User: My target is a polymerase beta nucleotidyltransferase domain-containing protein from Candidatus Berkelbacteria, possibly just one domain of it. How does my 68-residue minibinder sit on it?

Target: MKNTLGKINQEKINEIGEKYDLRFLILYGSASKNKLNEKSDIDIAFFGNDELSFEQQLELSSDLSSNIQIGYRILDLVDLKIANPLLKYEITQGGKLLYGDKTDFADYQVFAFKNYIDGESLRNLEKLMIKKRQKALAGAIT

Starting design: QELYLFRSPEERRRAEDALLEYARRKGIKNVSRRLARRFVRRFHGRPLSSMSPAERRFVREVLAIMAQ

Here is the predicted structure of the unmutated complex.
């Protein structure tokens, strides 16, 4: 099974979640989809109940790397609390909850979806304006 | 007047190196360059006035190592 992450020790993950007072710890990206290749990183997102200092985030990354069998791979750590709406949506839509309350996570998934959708009209307007500019430039060439 | 950190690619690479050295000095193992780059990106494109006291303390540590 070279496209999957090794077994995760849930007891150690729970200890890490408690140590940093985490609300969520989420596996996402190719590992969460069982689609690892040789180039894949291990993507993990966290959400602290309180803000973690940068030193705490470095320590969290170290603890996760030492307690998840990542082998030769690189662990990439993202703060979900400050992720942009698209990234929040992608992490919560496709991610597997490693630590945290499942009902709370389900509620957060709805929040992240709504937050992404609320921004969609602005992104669509921006795309339309870009397309209009591109059509004008192409017409000027002919 | 707004000051922005790590404006050049060279400054960003040096900041990444400094952050990795910070982790080494603290005995924090398995910190990847990707994580260091993500932290550096968090400050690039932001004015110093937008940073919290904790963020400024961290940036000061990184800058001090870069100066060595």
């Amino acid at each position: 099974m070279k496209n999957t992450l090794g077994k995760i020790n849930q007891e150690k993950i729970n200890e890490i979640g408690e140590k940093y007072d985490l609300r969520f710890l989420i596996l996402y990206g190719s590992a969460s989809k069982n689609k690892l290749n040789e180039k894949s990183d291990i993507d993990i997102a966290f959400f602290g109940n309180d803000e973690l200092s940068f030193e705490q985030q470095l320590e969290l990354s170290s603890d996760l790397s030492s307690n998840i069998q990542i082998g030769y791979r690189i662990l990439d750590l993202v703060d979900l609390k400050i992720a942009n709406p698209l990234l929040k949506y992608e992490i919560t839509q496709g991610g597997k909850l490693l630590y945290g309350d499942k009902t709370d996570f389900a509620d957060y998934q709805v929040f992240a979806f709504k937050n992404y959708i609320d921004g969609e009209s602005l992104r669509n307007l921006e795309k339309l304006m870009i397309k209009k500019r591109q059509k004008a430039l192409a017409g000027a060439i002919t | 007047q707004e000051l922005y950190l790590f404006r050049s690619p060279e400054e960003r690479r040096r900041a990444e190196d400094a952050l990795l050295e910070y982790a080494r000095r603290k005995g924090i193992k398995n910190v990847s360059r990707r994580l260091a780059r993500r932290f550096v990106r968090r400050f690039h494109g932001r004015p110093l006035s937008s940073m919290s006291p904790a963020e400024r303390r961290f940036v000061r540590e990184v800058l001090a190592i870069m100066a060595q």

Model: Everything said here about structure and binding is computed, not measured. The binder lies against a target helix bearing F54 and L58. Binder L19, Y22, I28, V31, L35 and F39 gather around target L58, while binder F39, R42, F43, E55 and F58 meet target F54. Nearby, binder R34 and R38 form salt bridges with target D41 and D76, respectively.

User: Binder R42, in helix 2, packs against target F54 and I82. Is R42K likely to harm binding?

Model: Yes, it is predicted to be harmful, and the variant has no reliable pose. Lysine keeps the charge, so arginine's longer reach or flat guanidinium group may matter here.

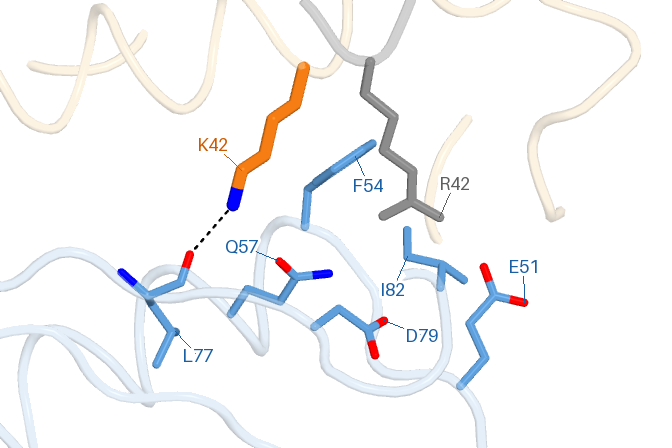
R42K near target F54, Q57 and I82, with the old side chain gray, the new one orange and target residues blue. Only one of the repeated predictions is pictured each time, with dashes for its possible hydrogen bonds; only those that persist from model to model count as bonds in the text.

User: Binder I28 sits in a loop against target L58 and E59. Which way does binding move with I28D?

Model: Sharply downward in the prediction, with no dependable placement. Aspartate probably gives up hydrophobic contact with target L58 while bringing a negative charge close to E59.

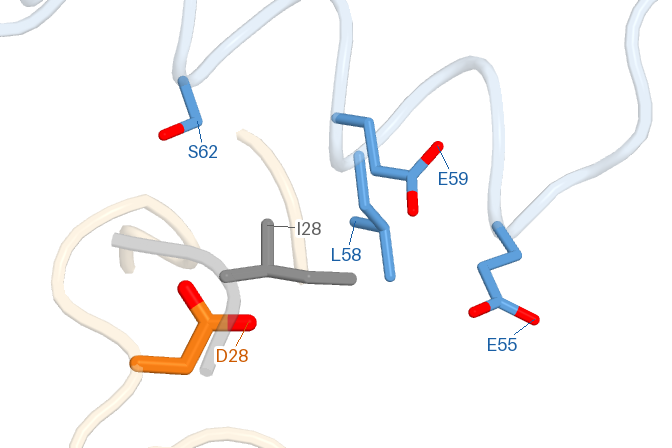
I28D, overlaid on the parent's pose, with target E55, L58, E59 and S62.

User: Binder L19, in helix 1, rests on target L58. Does L19E make the binder stick better?

Model: No, predicted binding gets worse, and the pose is uncertain. A carboxylate is presumably a poor neighbour for a leucine, since burying it sheds water without supplying a partner.

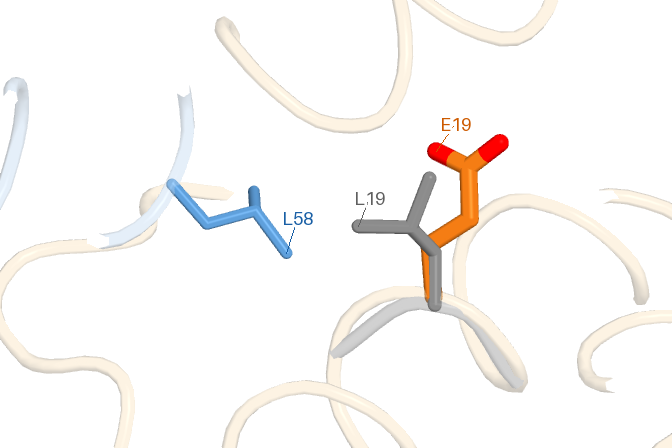
L19E, overlaid on the parent's pose, beside target L58.

User: Binder R34, in helix 2, lies against target D41 and D76, with a salt bridge to D41. Is R34W likely to hurt?

Model: Yes, it is expected to weaken binding, and no convincing pose emerges. Tryptophan is bulky and neutral, so it likely leaves these aspartates without a complementary charge.

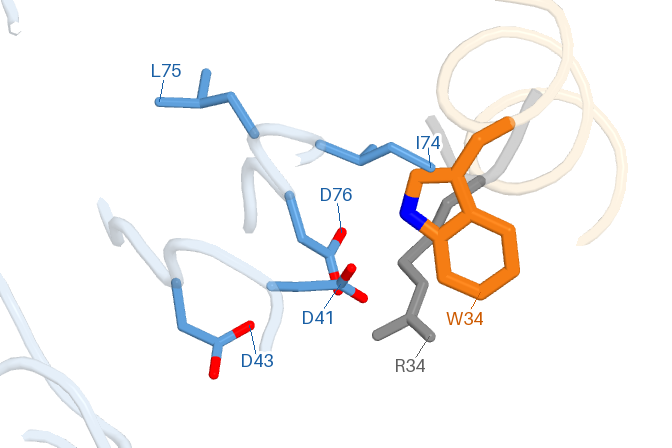
R34W with target D41, D43, I74 and D76.

User: Binder Y22, in helix 1, hydrogen-bonds to target E55 and packs against L58. Where does Y22E take binding?

Model: Downward, as modelled, without a trustworthy pose. Glutamate offers neither the ring nor the hydroxyl donor, and it may repel target E55.

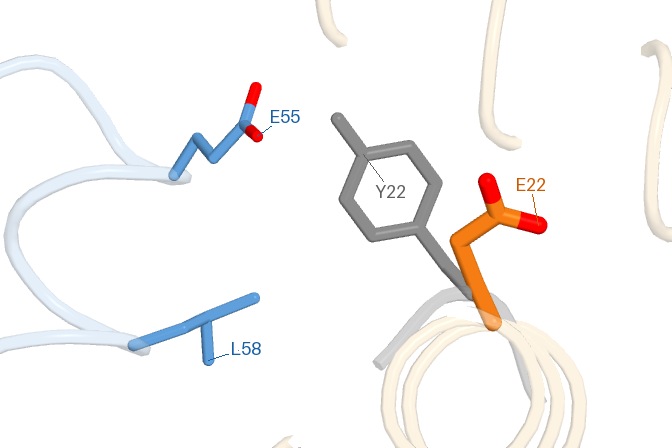
Y22E, overlaid on the parent's pose, with target E55 and L58.

User: Binder V31, in the loop, also touches target L58. Does V31A improve binding?

Model: No, computed binding is worse, and the binder's position is unclear. Alanine may be too small to fill its share of the space around target L58.

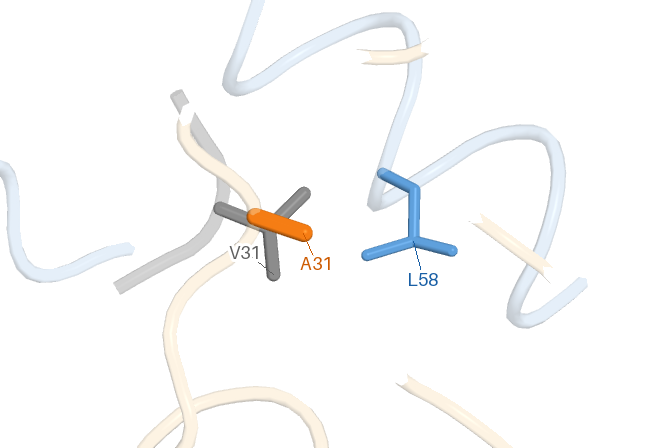
V31A beside target L58.

User: Is R42L likely to be harmful, given the binder arginine's packing against target F54 and I82?

Model: Yes, the predicted loss is large, with no reliable pose. Leucine fares worse than lysine, which suggests that hydrophobicity alone is insufficient and that length and a charged tip both count.

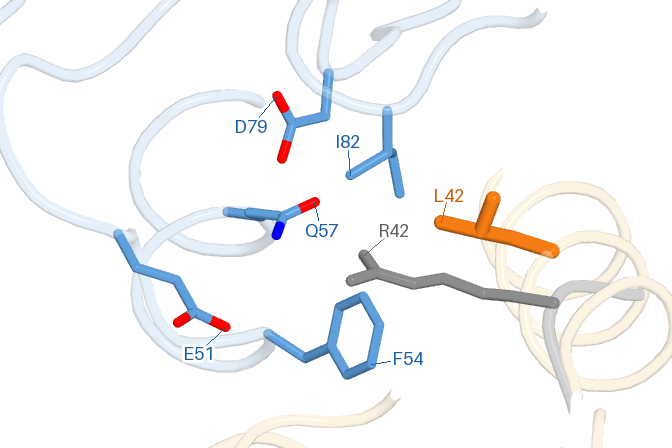
R42L with target E51, F54, Q57 and I82.

User: Which direction does binding go with I28R, replacing the binder isoleucine that contacts target L58 and E59?

Model: Down in the prediction, though less than with aspartate, and the pose is again unresolved. A positive charge may be easier to tolerate near the target's glutamates, but neither charged residue seems to replace isoleucine's compact hydrophobic shape.

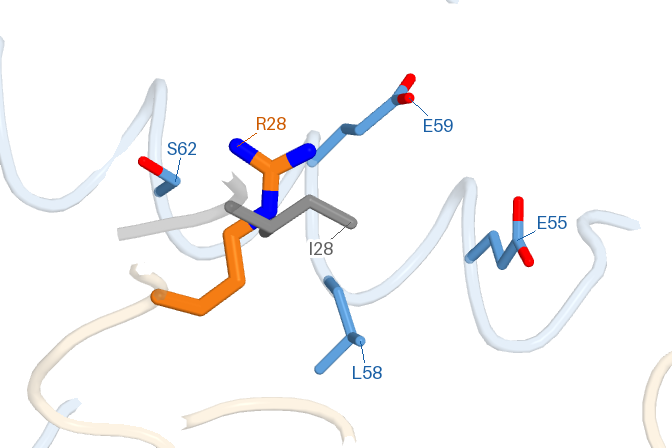
I28R with target E55, L58, E59 and S62.

User: Does R34D help, at the binder position that pairs with target D41 and lies against D76?

Model: No, binding is predicted to worsen, and no firm placement is found. Putting an aspartate among aspartates probably turns attraction into repulsion.

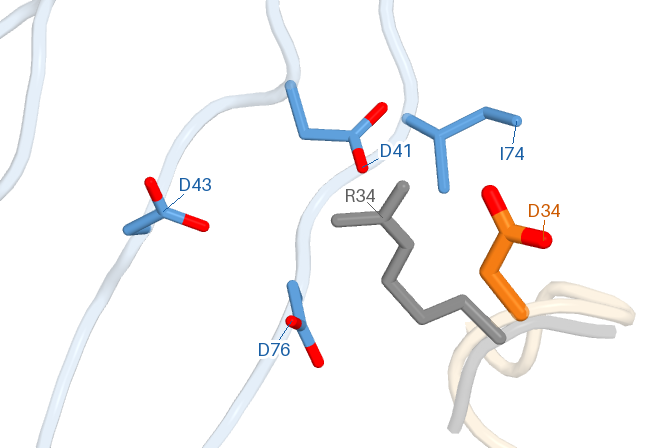
R34D, overlaid on the parent's pose, with target D41, D43 and D76.

User: Binder K29, in the loop, hydrogen-bonds through its backbone to target S62. Is K29R likely to do damage?

Model: No, it is predicted to be about neutral. Arginine keeps the same hydrogen bond, and a backbone contact plausibly depends little on which long, basic side chain is attached.

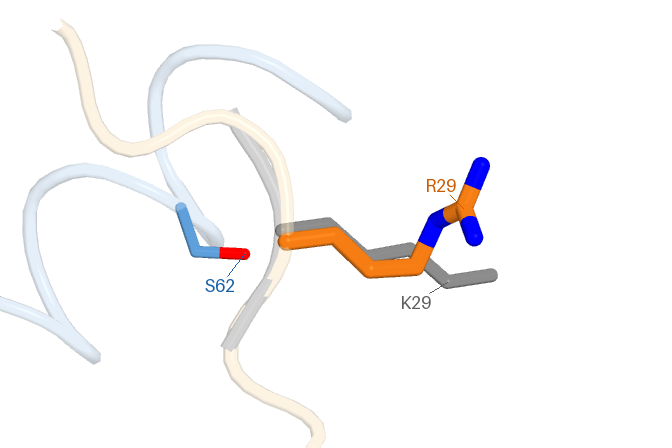
K29R beside target S62.

User: Binder S32, also in the loop, only grazes target I74 and L75. How does binding move with S32G?

Model: It stays roughly flat in the prediction, so the parent is unchanged. Glycine grazes the same residues, but the pose shifts. Binder L19 moves from target L58 to F54, binder A23 reaches L58, and binder I28 trades E59 for S62. Binder K29 loses its backbone hydrogen bond. These gains and losses may cancel.

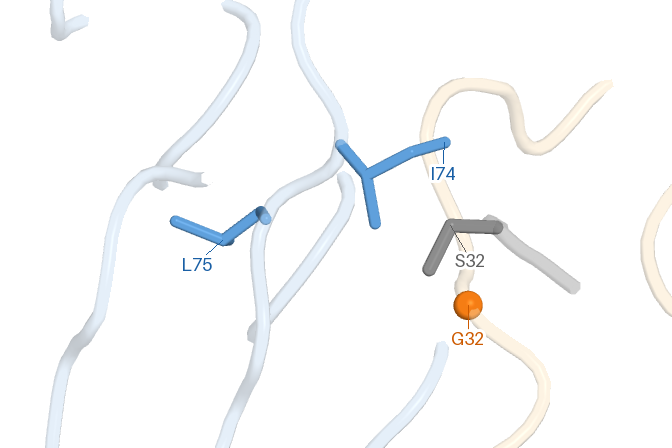
S32G with target I74 and L75.

User: Does R34K make it bind better, replacing the binder arginine that bridges to target D41 and packs against D76?

Model: Yes, predicted binding improves, and this variant becomes the parent. Lysine forms salt bridges with both target D41 and D76, although binder N30 loses its hydrogen bond to target S66. Together with the tryptophan and aspartate results, this suggests the site needs a positive charge, and lysine's compact tip may fit between the carboxylates better.

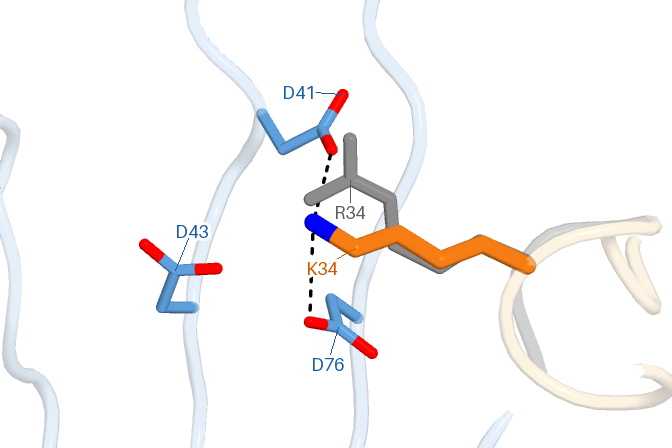
R34K with target D41, D43 and D76.

User: In this parent, binder L35 in helix 2 packs against target L58. Is L35I likely to be harmful?

Model: Yes, it is expected to weaken binding. Isoleucine leaves target L58 and contacts L75 and L77 instead. Binder N30 regains its hydrogen bond to target S66, and binder S32 gains one to the backbone of target L75, yet these apparently do not compensate. Leucine's branching, farther from the backbone, probably suits L58 better.

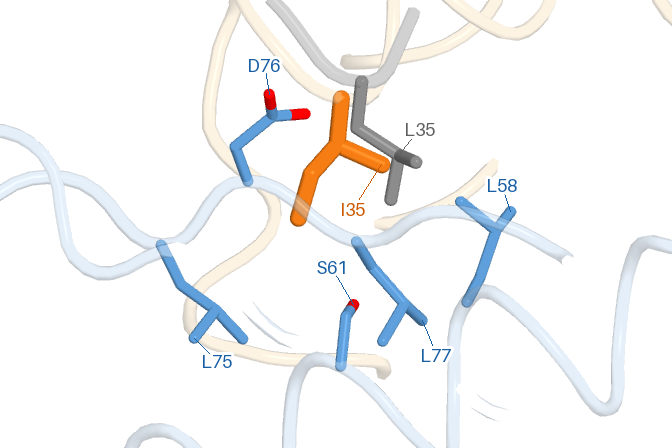
L35I with target L58, L75 and L77.

User: Binder E55, in helix 3, makes only glancing contact with target F54 in the parent. Which way does E55N move binding?

Model: Upward, by the prediction, so the parent becomes R34K/E55N. Asparagine packs against target S53 and F54 and hydrogen-bonds to the F54 backbone. Binder Y22 and F58 gain packing against target E55, and binder R42 hydrogen-bonds to target Q57. Packing is lost between binder Y22, R38 and R42 and target L58, V78 and I82, respectively. A short, neutral amide likely suits this exposed backbone, and removing a negative charge near target E51 may also help.

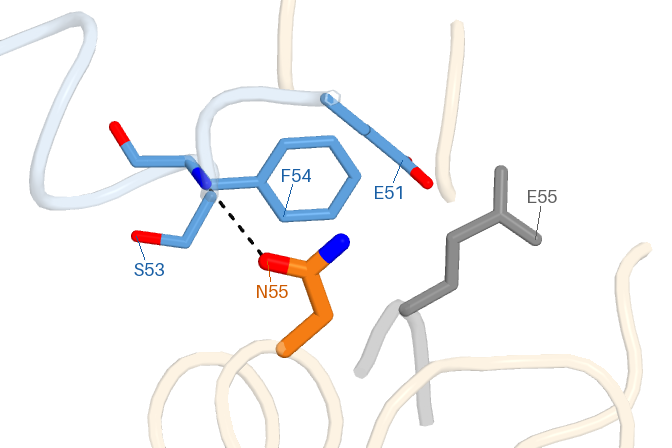
E55N with target E51, S53 and F54.

User: Binder N55 now packs against target S53 and F54 and bonds to the F54 backbone. Does N55V tighten binding?

Model: No, modelled binding is worse. Valine keeps contact with target F54 but loses S53 and the hydrogen bond. Binder Y22 shifts its packing from target E55 back to L58, binder R42 swaps target Q57 for I82, and binder L19 leaves target L58. Valine is also uncharged, so asparagine's hydrogen bond probably matters beyond simple charge removal.

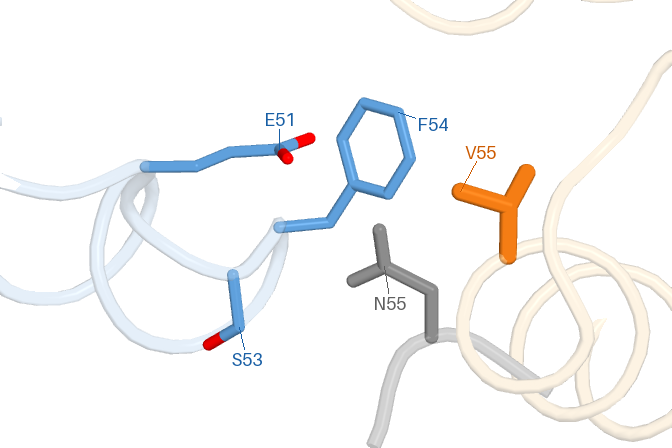
N55V with target E51, S53 and F54.

User: Binder F39, in helix 2, packs against target F54, Q57 and L58. Is F39I likely to hurt?

Model: No, it is predicted to be beneficial, and it is carried forward. Isoleucine keeps target F54 and L58 but no longer touches Q57. Binder R42 gives up its hydrogen bond to target Q57, gaining a salt bridge with E51 and packing against I82. The smaller side chain may preserve the hydrophobic contact while letting that arginine settle more favorably.

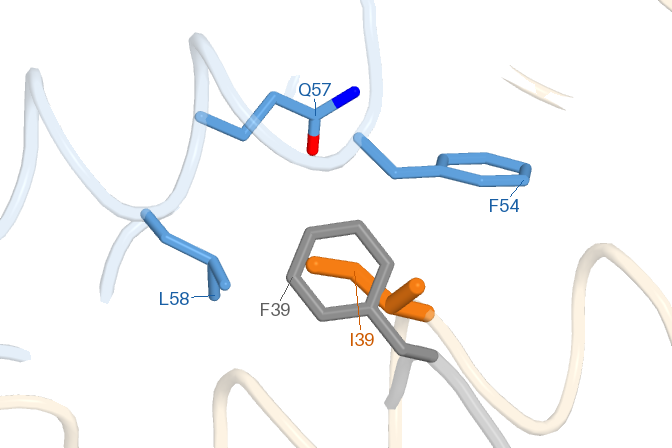
F39I with target F54, Q57 and L58.

User: Which design comes out best overall?

Model: R34K/F39I/E55N, which is predicted to bind far better than the starting design and has a confidently modelled interface.

Final design: QELYLFRSPEERRRAEDALLEYARRKGIKNVSRKLARRIVRRFHGRPLSSMSPANRRFVREVLAIMAQ

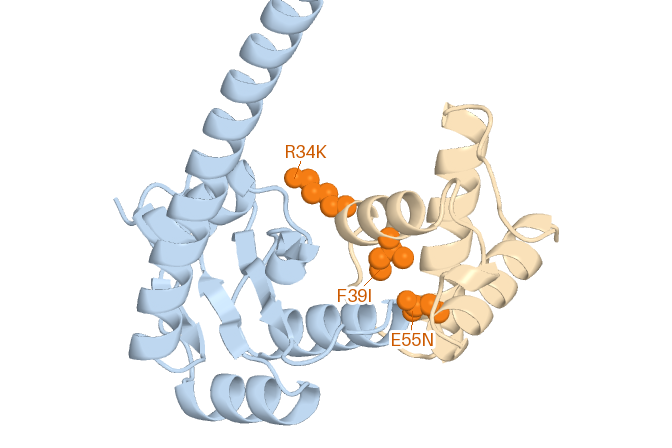
The final complex, with the target pale blue, the binder pale orange and side chains that differ from the start as orange spheres.

User: What does this target want from a binder?

Model: The predictions favor close hydrophobic packing around target F54 and L58. Binder L19, I28, V31, L35 and I39 surround L58, while binder I39, F58 and V59 cover F54. Shape counts: isoleucine is preferred over phenylalanine at binder position 39, but leucine over isoleucine at 35.

Around that core, they favor specific polar partners. Binder K34 and R38 meet the acidic patch of target D41 and D76, and binder R42 reaches target E51 while packing against F54 and I82. Binder Y22 hydrogen-bonds to target E55, and binder N55 to the backbone of target F54. Binder positions 29 and 32 tolerate the mutations tried.

The predictions argue against charged residues at binder positions 19 and 28, glutamate at 22, shrinking 31, removing the positive charge at 34, and replacing the arginine at 42, even with lysine.